# Editing a nanobody against a RelE/ParE family toxin

Target, a type II toxin-antitoxin system RelE/ParE family toxin (possibly a single domain of it): MTYELEFSKNALKKFDKLNPQIAEQFIRKLEAILENPKIPKNKLSGSIDLYKIKLRSAGYRLVYKVKDDVVVVLVLDVDRRDSIYKSL

Starting binder, a 120-residue nanobody: EVQVVESGGGLVQPGGSLRLSCAASGFSFDPPGVNIGWYRQAPGNQHERVAIINFFGITHYPDSVKGRFTISRDNAKNTGYLQMNSLKSEDTAVYYCAARQIVDGSPTYWGQGTQVTVSS

Computed backbone of the complex, before any changes:
Amino acid sequence: MTYELEFSKNALKKFDKLNPQIAEQFIRKLEAILENPKIPKNKLSGSIDLYKIKLRSAGYRLVYKVKDDVVVVLVLDVDRRDSIYKSL
Amino acid sequence: EVQVVESGGGLVQPGGSLRLSCAASGFSFDPPGVNIGWYRQAPGNQHERVAIINFFGITHYPDSVKGRFTISRDNAKNTGYLQMNSLKSEDTAVYYCAARQIVDGSPTYWGQGTQVTVSS
Repeated sequence: MTYELEFSKNALKKFDKLNPQIAEQFIRKLEAILENPKIPKNKLSGSIDLYKIKLRSAGYRLVYKVKDDVVVVLVLDVDRRDSIYKSL
Repeated sequence: EVQVVESGGGLVQPGGSLRLSCAASGFSFDPPGVNIGWYRQAPGNQHERVAIINFFGITHYPDSVKGRFTISRDNAKNTGYLQMNSLKSEDTAVYYCAARQIVDGSPTYWGQGTQVTVSS
């Protein structure tokens, strides 16, 4: 069953500001997971239903929630991981 | 006054084609973006989703219609489409359009349905 894709208001705002090449990479990865979005190796530690997609070369990460009851993948956040690593 | 209206249903012979339309009024497909789905229900069956197109333009179809049905949309006209080719008797159903804006918490707008009958 293919899940529908939705965004929180905050995540949509951040996604709309992404560089088009970065946005296209996330779109491709999101498309690939919509048929089976619960990928164990991408599950966020300590969560029931949160998962991540990383763009390793670009240093970006996207967090989504799988809502099985309504068959929705809800994007909660998109950020550049380098902001955390710059402070280290 | 937000509504979605299907049209284009009817009676067709096996092997024929129909094009369904899904016209929205009272809201815009873009912005913020819209996911559009086509569903069908035959008597005694559960709803079956036969096509979806997300706001990026990515489509999905179940094996029962893959290669025969094509979903599309025209954002300028606030209209979605379902092109149905090589129709079979098992495609006989009421077809429903569903439209939902992509922001979490948005309602799904359903049409009243349009009958498609494929009769040999």

The target site combines strand residues, including Glu4 to Phe7, Lys67 and Leu74, with a helical surface bearing Leu12, Phe15, Ile27 and Glu31. The binder's CDR3 loop forms backbone hydrogen bonds with target Phe7, while CDR2 reaches toward the helices.

All structures and outcomes are computed, not measured. Numbering is sequential along each chain, without an antibody scheme. Each variant edits the baseline, the best binder so far.

## p.Asn54Met/p.Ile58Glu/p.Arg100Tyr

How do these edits affect the thermodynamic favourability of binding?

Prediction: It falls sharply. In the baseline, binder Asn54 grazes target Leu5 and Leu34, Ile58 rests against target Glu31, and Arg100 forms a salt bridge with target Glu6. The variant cannot be placed reliably. Removing a positive charge and adding a negative one plausibly suits these acidic partners poorly.

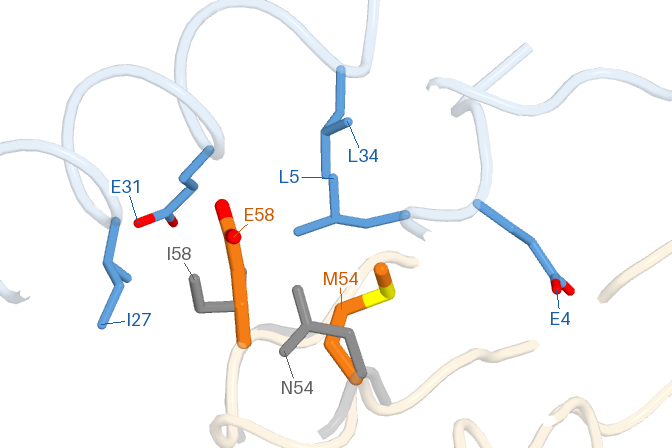
Binder edits p.Ile58Glu/p.Asn54Met are laid onto the baseline pose near target Leu5, Glu31 and Leu34, with old side chains gray, new ones orange and target residues blue. Throughout, dashed lines are the polar contacts of just the one model drawn; a bond that most other predictions lack is treated as absent in the text.

## p.Phe56Leu/p.Ile58Val/p.Val103Thr

Do these edits make the nanobody a weaker binder?

Prediction: Yes, weaker. Binder Phe56 originally touches target Leu5, Phe7, Phe15 and Ile27, while Ile58 meets target Glu31 and Val103 meets target Lys9. Smaller or more polar replacements may bury less hydrophobic surface, but the variant's pose is too uncertain to tell.

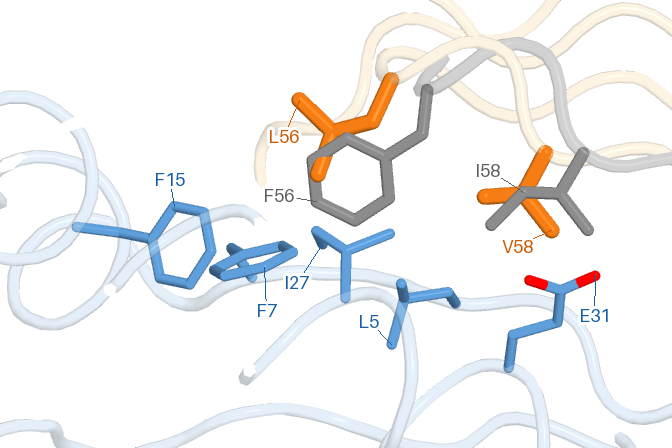
Edits p.Phe56Leu/p.Ile58Val appear with target Phe7, Phe15, Ile27 and Glu31.

## p.Thr59Ala

Is p.Thr59Ala favourable or unfavourable for binding?

Prediction: Favourable, and it joins the baseline. Neither side chain at this CDR2 position keeps steady contact with the target, so contacts do not explain the gain.

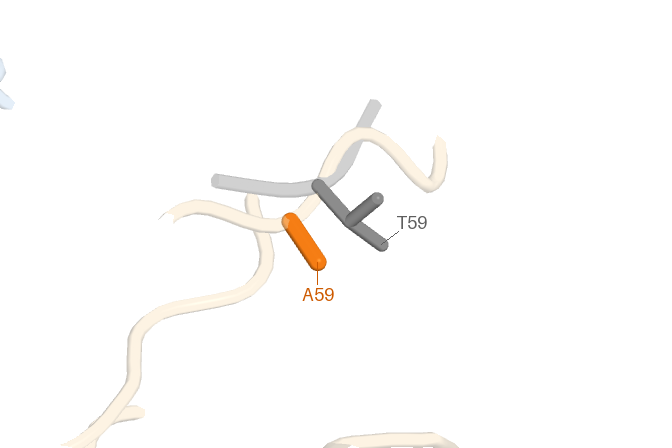
Edit p.Thr59Ala has no target residue near enough to draw.

## p.His60Lys

How does p.His60Lys affect the favourability of binding?

Prediction: It drops steeply. Binder His60, in CDR2, lies against target Thr2, and the lysine variant finds no dependable pose. The ring may help seat this particular baseline.

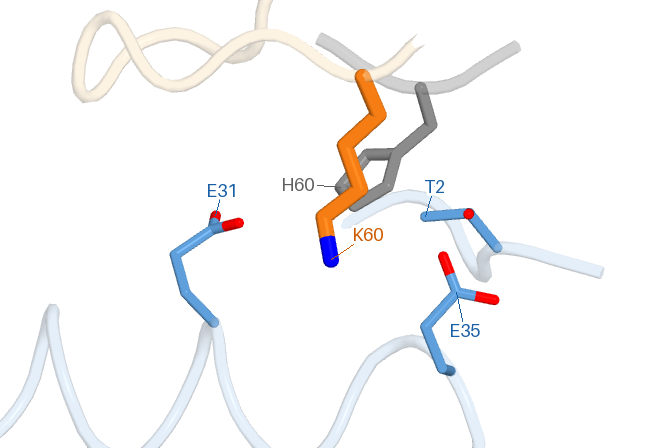
Edit p.His60Lys appears with target Thr2, Glu31 and Glu35.

## p.Val103Trp

Does p.Val103Trp weaken binding?

Prediction: Yes, greatly. Binder Val103, in CDR3, sits against target Lys9. Tryptophan may be too bulky here, though there is no trustworthy pose to confirm it.

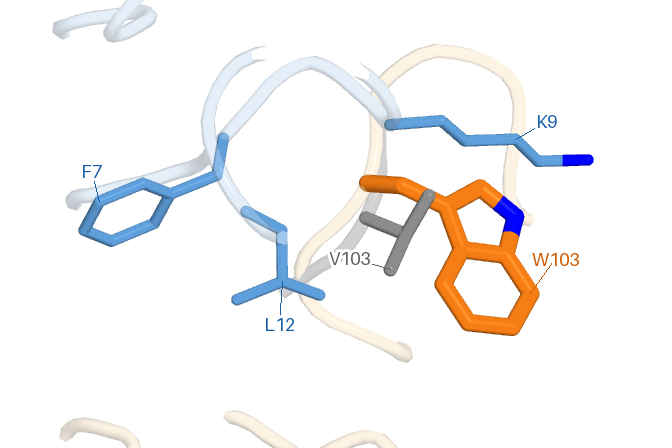
Edit p.Val103Trp is shown near target Phe7, Lys9 and Leu12.

## p.Phe55Tyr/p.Phe56Leu/p.Ile58Val

Are these CDR2 edits favourable or unfavourable?

Prediction: Neither; they look neutral, and the baseline stays. Binder Tyr55 keeps the contact with target Phe7, and Val58 that with target Glu31. Leu56 retains target Ile27 but loses target Leu5. Tolerance of Leu56 and Val58 here casts suspicion on the earlier p.Val103Thr, although the two variants also differ at binder positions 55 and 59.

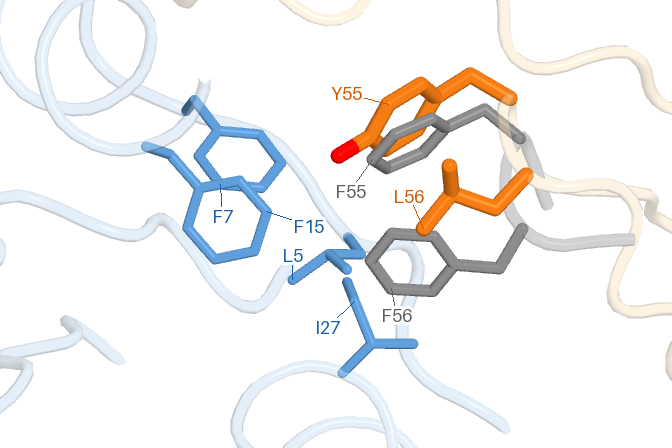
Edits p.Phe56Leu/p.Phe55Tyr appear with target Leu5, Phe7, Phe15 and Ile27.

## p.Phe55Trp/p.Ile102Val/p.Asp104Glu

How does this combination affect the favourability of binding?

Prediction: It goes up, and all three edits are carried forward. Where binder Phe55 touches only target Phe7, the broader Trp55 also reaches target Phe15 and Ile27. In CDR3, Val102 keeps its packing and backbone hydrogen bond with target Phe7 but loses target Leu12.

Binder Glu104 preserves the aspartate's target contacts: a backbone bond to Phe7, a salt bridge with Lys67 and packing against Leu74. It also escapes the nearby like charge of target Glu6.

Elsewhere, binder Pro32 gains target Asp16, Phe56 trades target Leu5 for Ala23 and Glu24, and binder Asn35 and Arg49 lose hydrogen bonds to the target backbone. Fuller hydrophobic cover and reduced repulsion may both help; this variant cannot separate them.

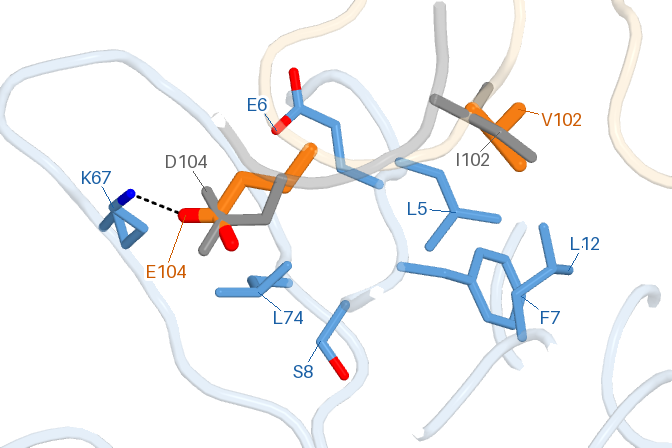
Edits p.Asp104Glu/p.Ile102Val appear with target Glu6, Phe7, Leu12, Lys67 and Leu74.

## p.Phe56Tyr

Does p.Phe56Tyr make a weaker binder?

Prediction: No, binding is about unchanged, and the baseline keeps Phe56. Tyrosine retains target Phe15, Ala23 and Ile27 but loses Glu24. Other contacts shift both ways: binder Ile58 gains target Glu24 and Ile27, for example, while Arg49 loses its salt bridge with target Glu4. The added hydroxyl seems tolerated without benefit.

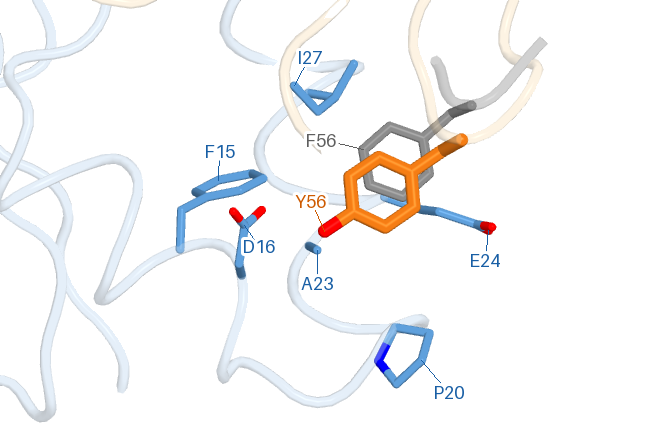
Edit p.Phe56Tyr is shown among target Phe15, Ala23, Glu24 and Ile27.

## p.Trp55Ser

Is p.Trp55Ser favourable or unfavourable for binding?

Prediction: Unfavourable. Serine holds none of the tryptophan's contacts with target Phe7, Phe15 and Ile27, and neighbouring binder Phe56 loses target Ala23 and Glu24. Despite some new contacts elsewhere, a small polar residue probably leaves this hydrophobic patch underfilled.

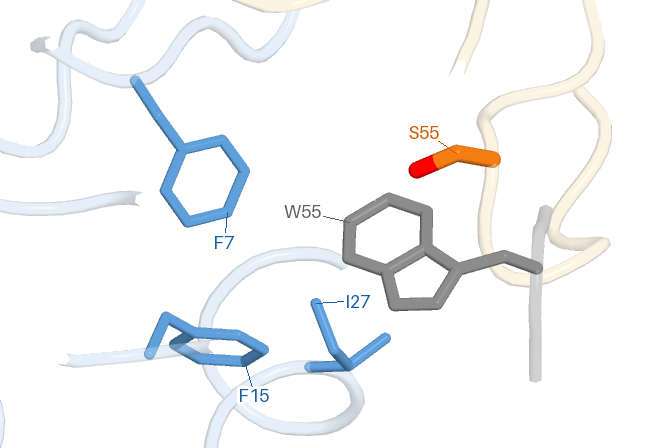
Edit p.Trp55Ser appears with target Phe7, Phe15 and Ile27.

## p.Phe56Met

What does p.Phe56Met do to the favourability of binding?

Prediction: It goes down. Methionine keeps target Ala23, Glu24 and Ile27 but misses Phe15. Binder Arg49 also loses target Glu4, and Ile58 loses target Arg28. A ring may suit this baseline's pose better, although leucine is tolerated in an earlier combination.

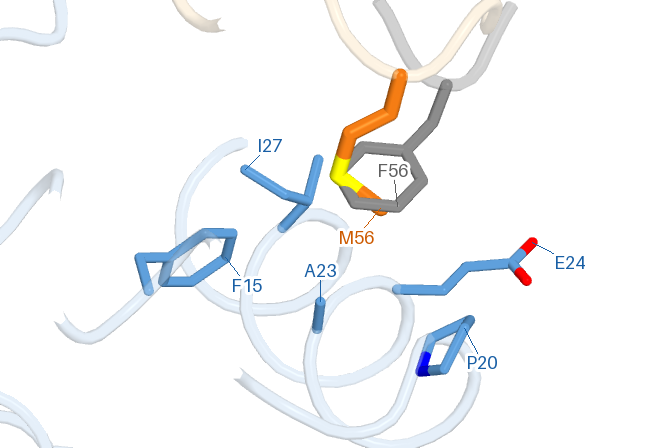
Edit p.Phe56Met is shown near target Phe15, Ala23, Glu24 and Ile27.

## p.Trp55Phe

Does p.Trp55Phe weaken binding?

Prediction: Yes. Phenylalanine touches target Phe7 but gives up Phe15 and Ile27. Binder Asn35 and Arg49 regain their bonds to the target backbone, while contacts with target Glu4, Asp16 and Glu31 are lost or rearranged. This single reversal shows that Trp55 contributes in the model, probably because its larger ring spans the patch.

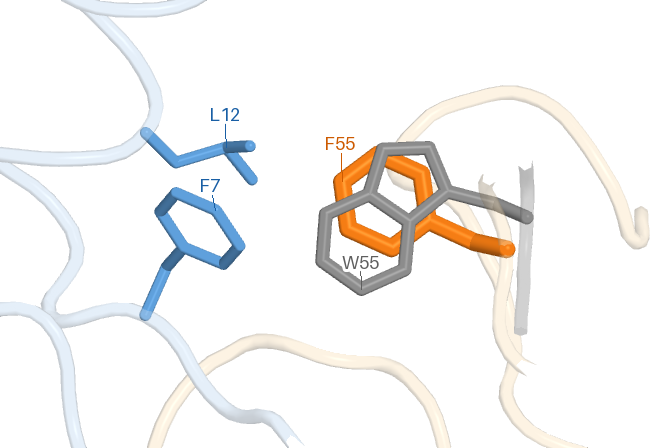
Edit p.Trp55Phe appears with target Phe7 and Leu12, the old binder laid onto the new pose.

## p.Pro32Lys/p.Trp55Tyr/p.Glu104Asp

Is this combination favourable or unfavourable?

Prediction: Strongly unfavourable. In CDR1, binder Lys32 loses the proline's contact with target Asp16. Tyr55 leaves target Phe7, Phe15 and Ile27 to touch target Leu12 and hydrogen-bond with Asp16. Binder Asp104 keeps the glutamate's contacts but again sits close to target Glu6. Lost packing and renewed repulsion may share responsibility.

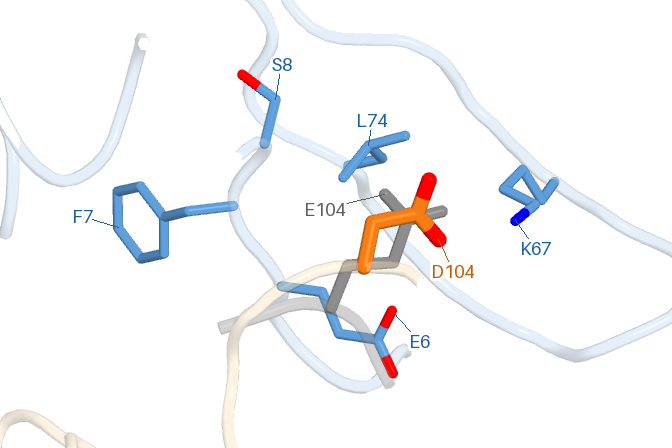
Edit p.Glu104Asp appears with target Glu6, Phe7, Lys67 and Leu74.

## p.Val102Tyr

How is the favourability of binding affected by p.Val102Tyr?

Prediction: It falls a long way. Tyrosine keeps the valine's packing and backbone bond with target Phe7 and adds target Leu5. Binder Arg100 gains a salt bridge with target Glu4, while Phe56 loses target Glu24. These contacts do not explain so large a drop; strain from the bulky ring is one possibility.

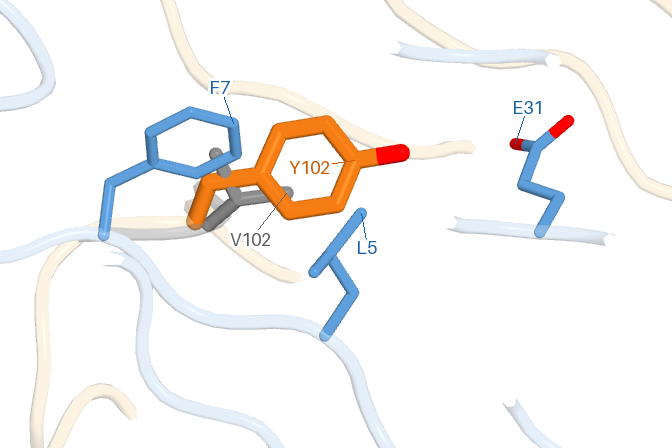
Edit p.Val102Tyr is shown near target Leu5, Phe7 and Glu31.

## p.His60Lys on the current baseline

Does p.His60Lys make this baseline a weaker binder?

Prediction: No, a stronger one, and the edit is kept. Binder His60 now touches and hydrogen-bonds with target Glu31. Lysine maintains the packing, bonds to that residue's backbone and adds a salt bridge. The same edit fares badly when His60 faces target Thr2, so its value probably depends on a pose that offers an acidic partner.

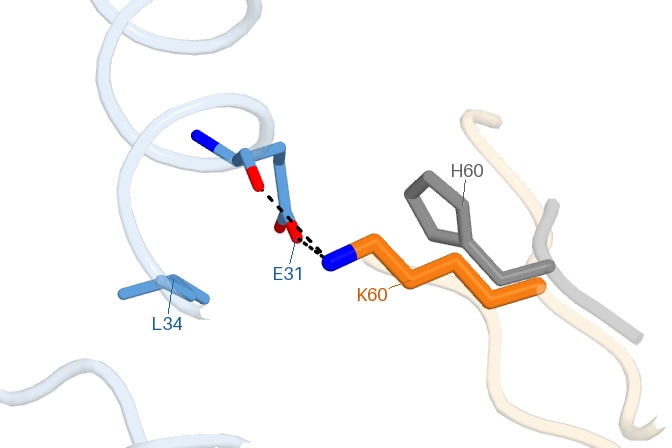
Edit p.His60Lys appears with target Glu31 and Leu34.

## p.Pro32Ala/p.Asn54Thr/p.Ile58Leu

Are these edits favourable or unfavourable for binding?

Prediction: Very unfavourable. Binder Ala32 loses target Asp16, Thr54 loses the hydrogen bond to target Glu31, and Leu58 shifts from target Arg28 to Glu31. Binder Lys60 also loses its bond to that glutamate's backbone. Disturbing this network may be costly, but no single edit is isolated.

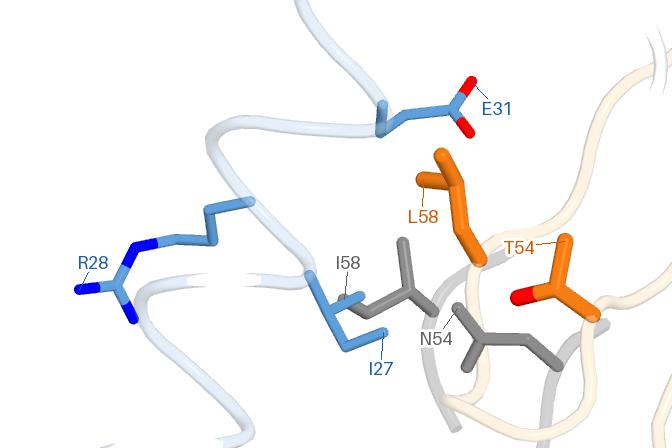
Edits p.Ile58Leu/p.Asn54Thr appear with target Ile27, Arg28 and Glu31.

## p.Val103Ile

How does p.Val103Ile affect the favourability of binding?

Prediction: It is essentially unaffected, so binder Val103 stays. Isoleucine keeps target Lys9 and also reaches target Leu12. One extra carbon apparently fits, but an added contact need not bring a gain.

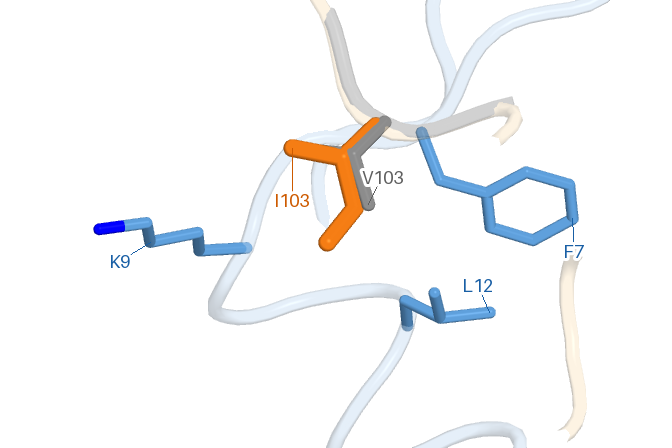
Edit p.Val103Ile is shown near target Phe7, Lys9 and Leu12.

## p.Asn54Arg/p.Ile58Phe/p.Arg100Gln

Do these edits weaken binding?

Prediction: Yes. Binder Arg54 replaces a hydrogen bond to target Glu31 with a salt bridge, and Phe58 moves from target Arg28 to Ile27 and Glu31. However, binder Gln100 loses the salt bridge with target Glu6, Trp55 trades target Ile27 for Leu12, and binder Phe56 loses target Ala23 and Glu24. The losses plausibly outweigh the new charge pair.

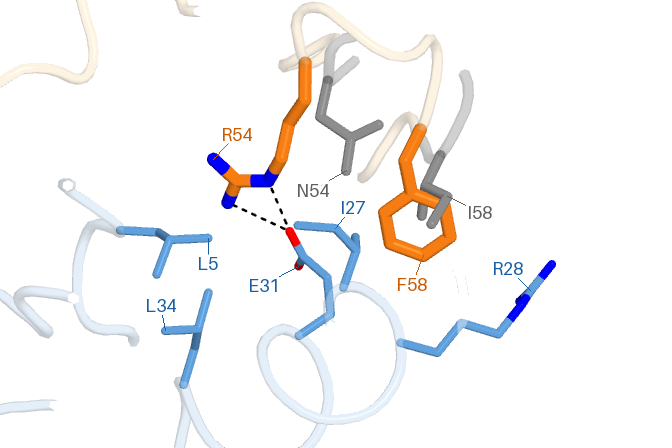
Edits p.Asn54Arg/p.Ile58Phe appear with target Ile27, Arg28 and Glu31.

## What this target wants from a binder

The best design carries p.Phe55Trp/p.Thr59Ala/p.His60Lys/p.Ile102Val/p.Asp104Glu. It is predicted to bind far better than the start, with moderate confidence in the modelled interface.

Its sequence: EVQVVESGGGLVQPGGSLRLSCAASGFSFDPPGVNIGWYRQAPGNQHERVAIINWFGIAKYPDSVKGRFTISRDNAKNTGYLQMNSLKSEDTAVYYCAARQVVEGSPTYWGQGTQVTVSS

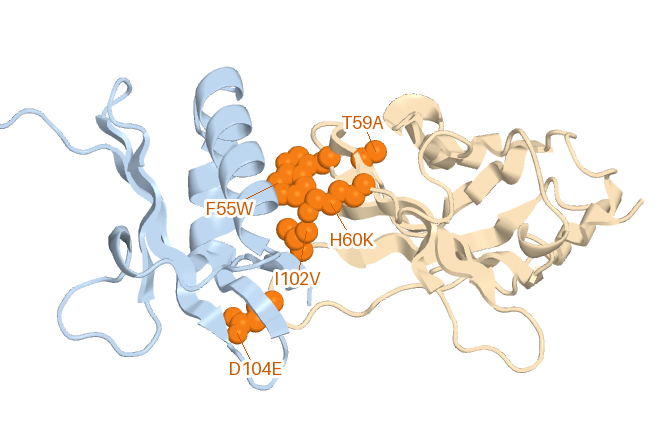
The final complex shows the target in pale blue and the binder in pale orange, with side chains that differ from the start as orange spheres.

The predictions favour broad aromatic cover from CDR2: tryptophan at binder position 55 across target Phe7, Phe15 and Ile27, and phenylalanine or tyrosine at 56. In CDR3, they favour compact aliphatic residues at 102 and 103, with the backbones of 102 and 104 bonded to target Phe7.

Around this core they favour complementary charges: binder Arg49 with target Glu4, Arg100 with target Glu6, Glu104 with target Lys67 and, where the pose allows, Lys60 with target Glu31. Binder Ala59 helps for reasons the contacts do not reveal. The case for keeping binder Pro32, Asn54, Ile58, Arg100 and Glu104 rests on combined edits, and Arg49 is never varied.

The predictions argue against shrinking binder Trp55, placing methionine at 56, or putting large aromatics at 102 or 103. More tentatively, they discourage bringing negative charge close to target Glu6 or Glu31.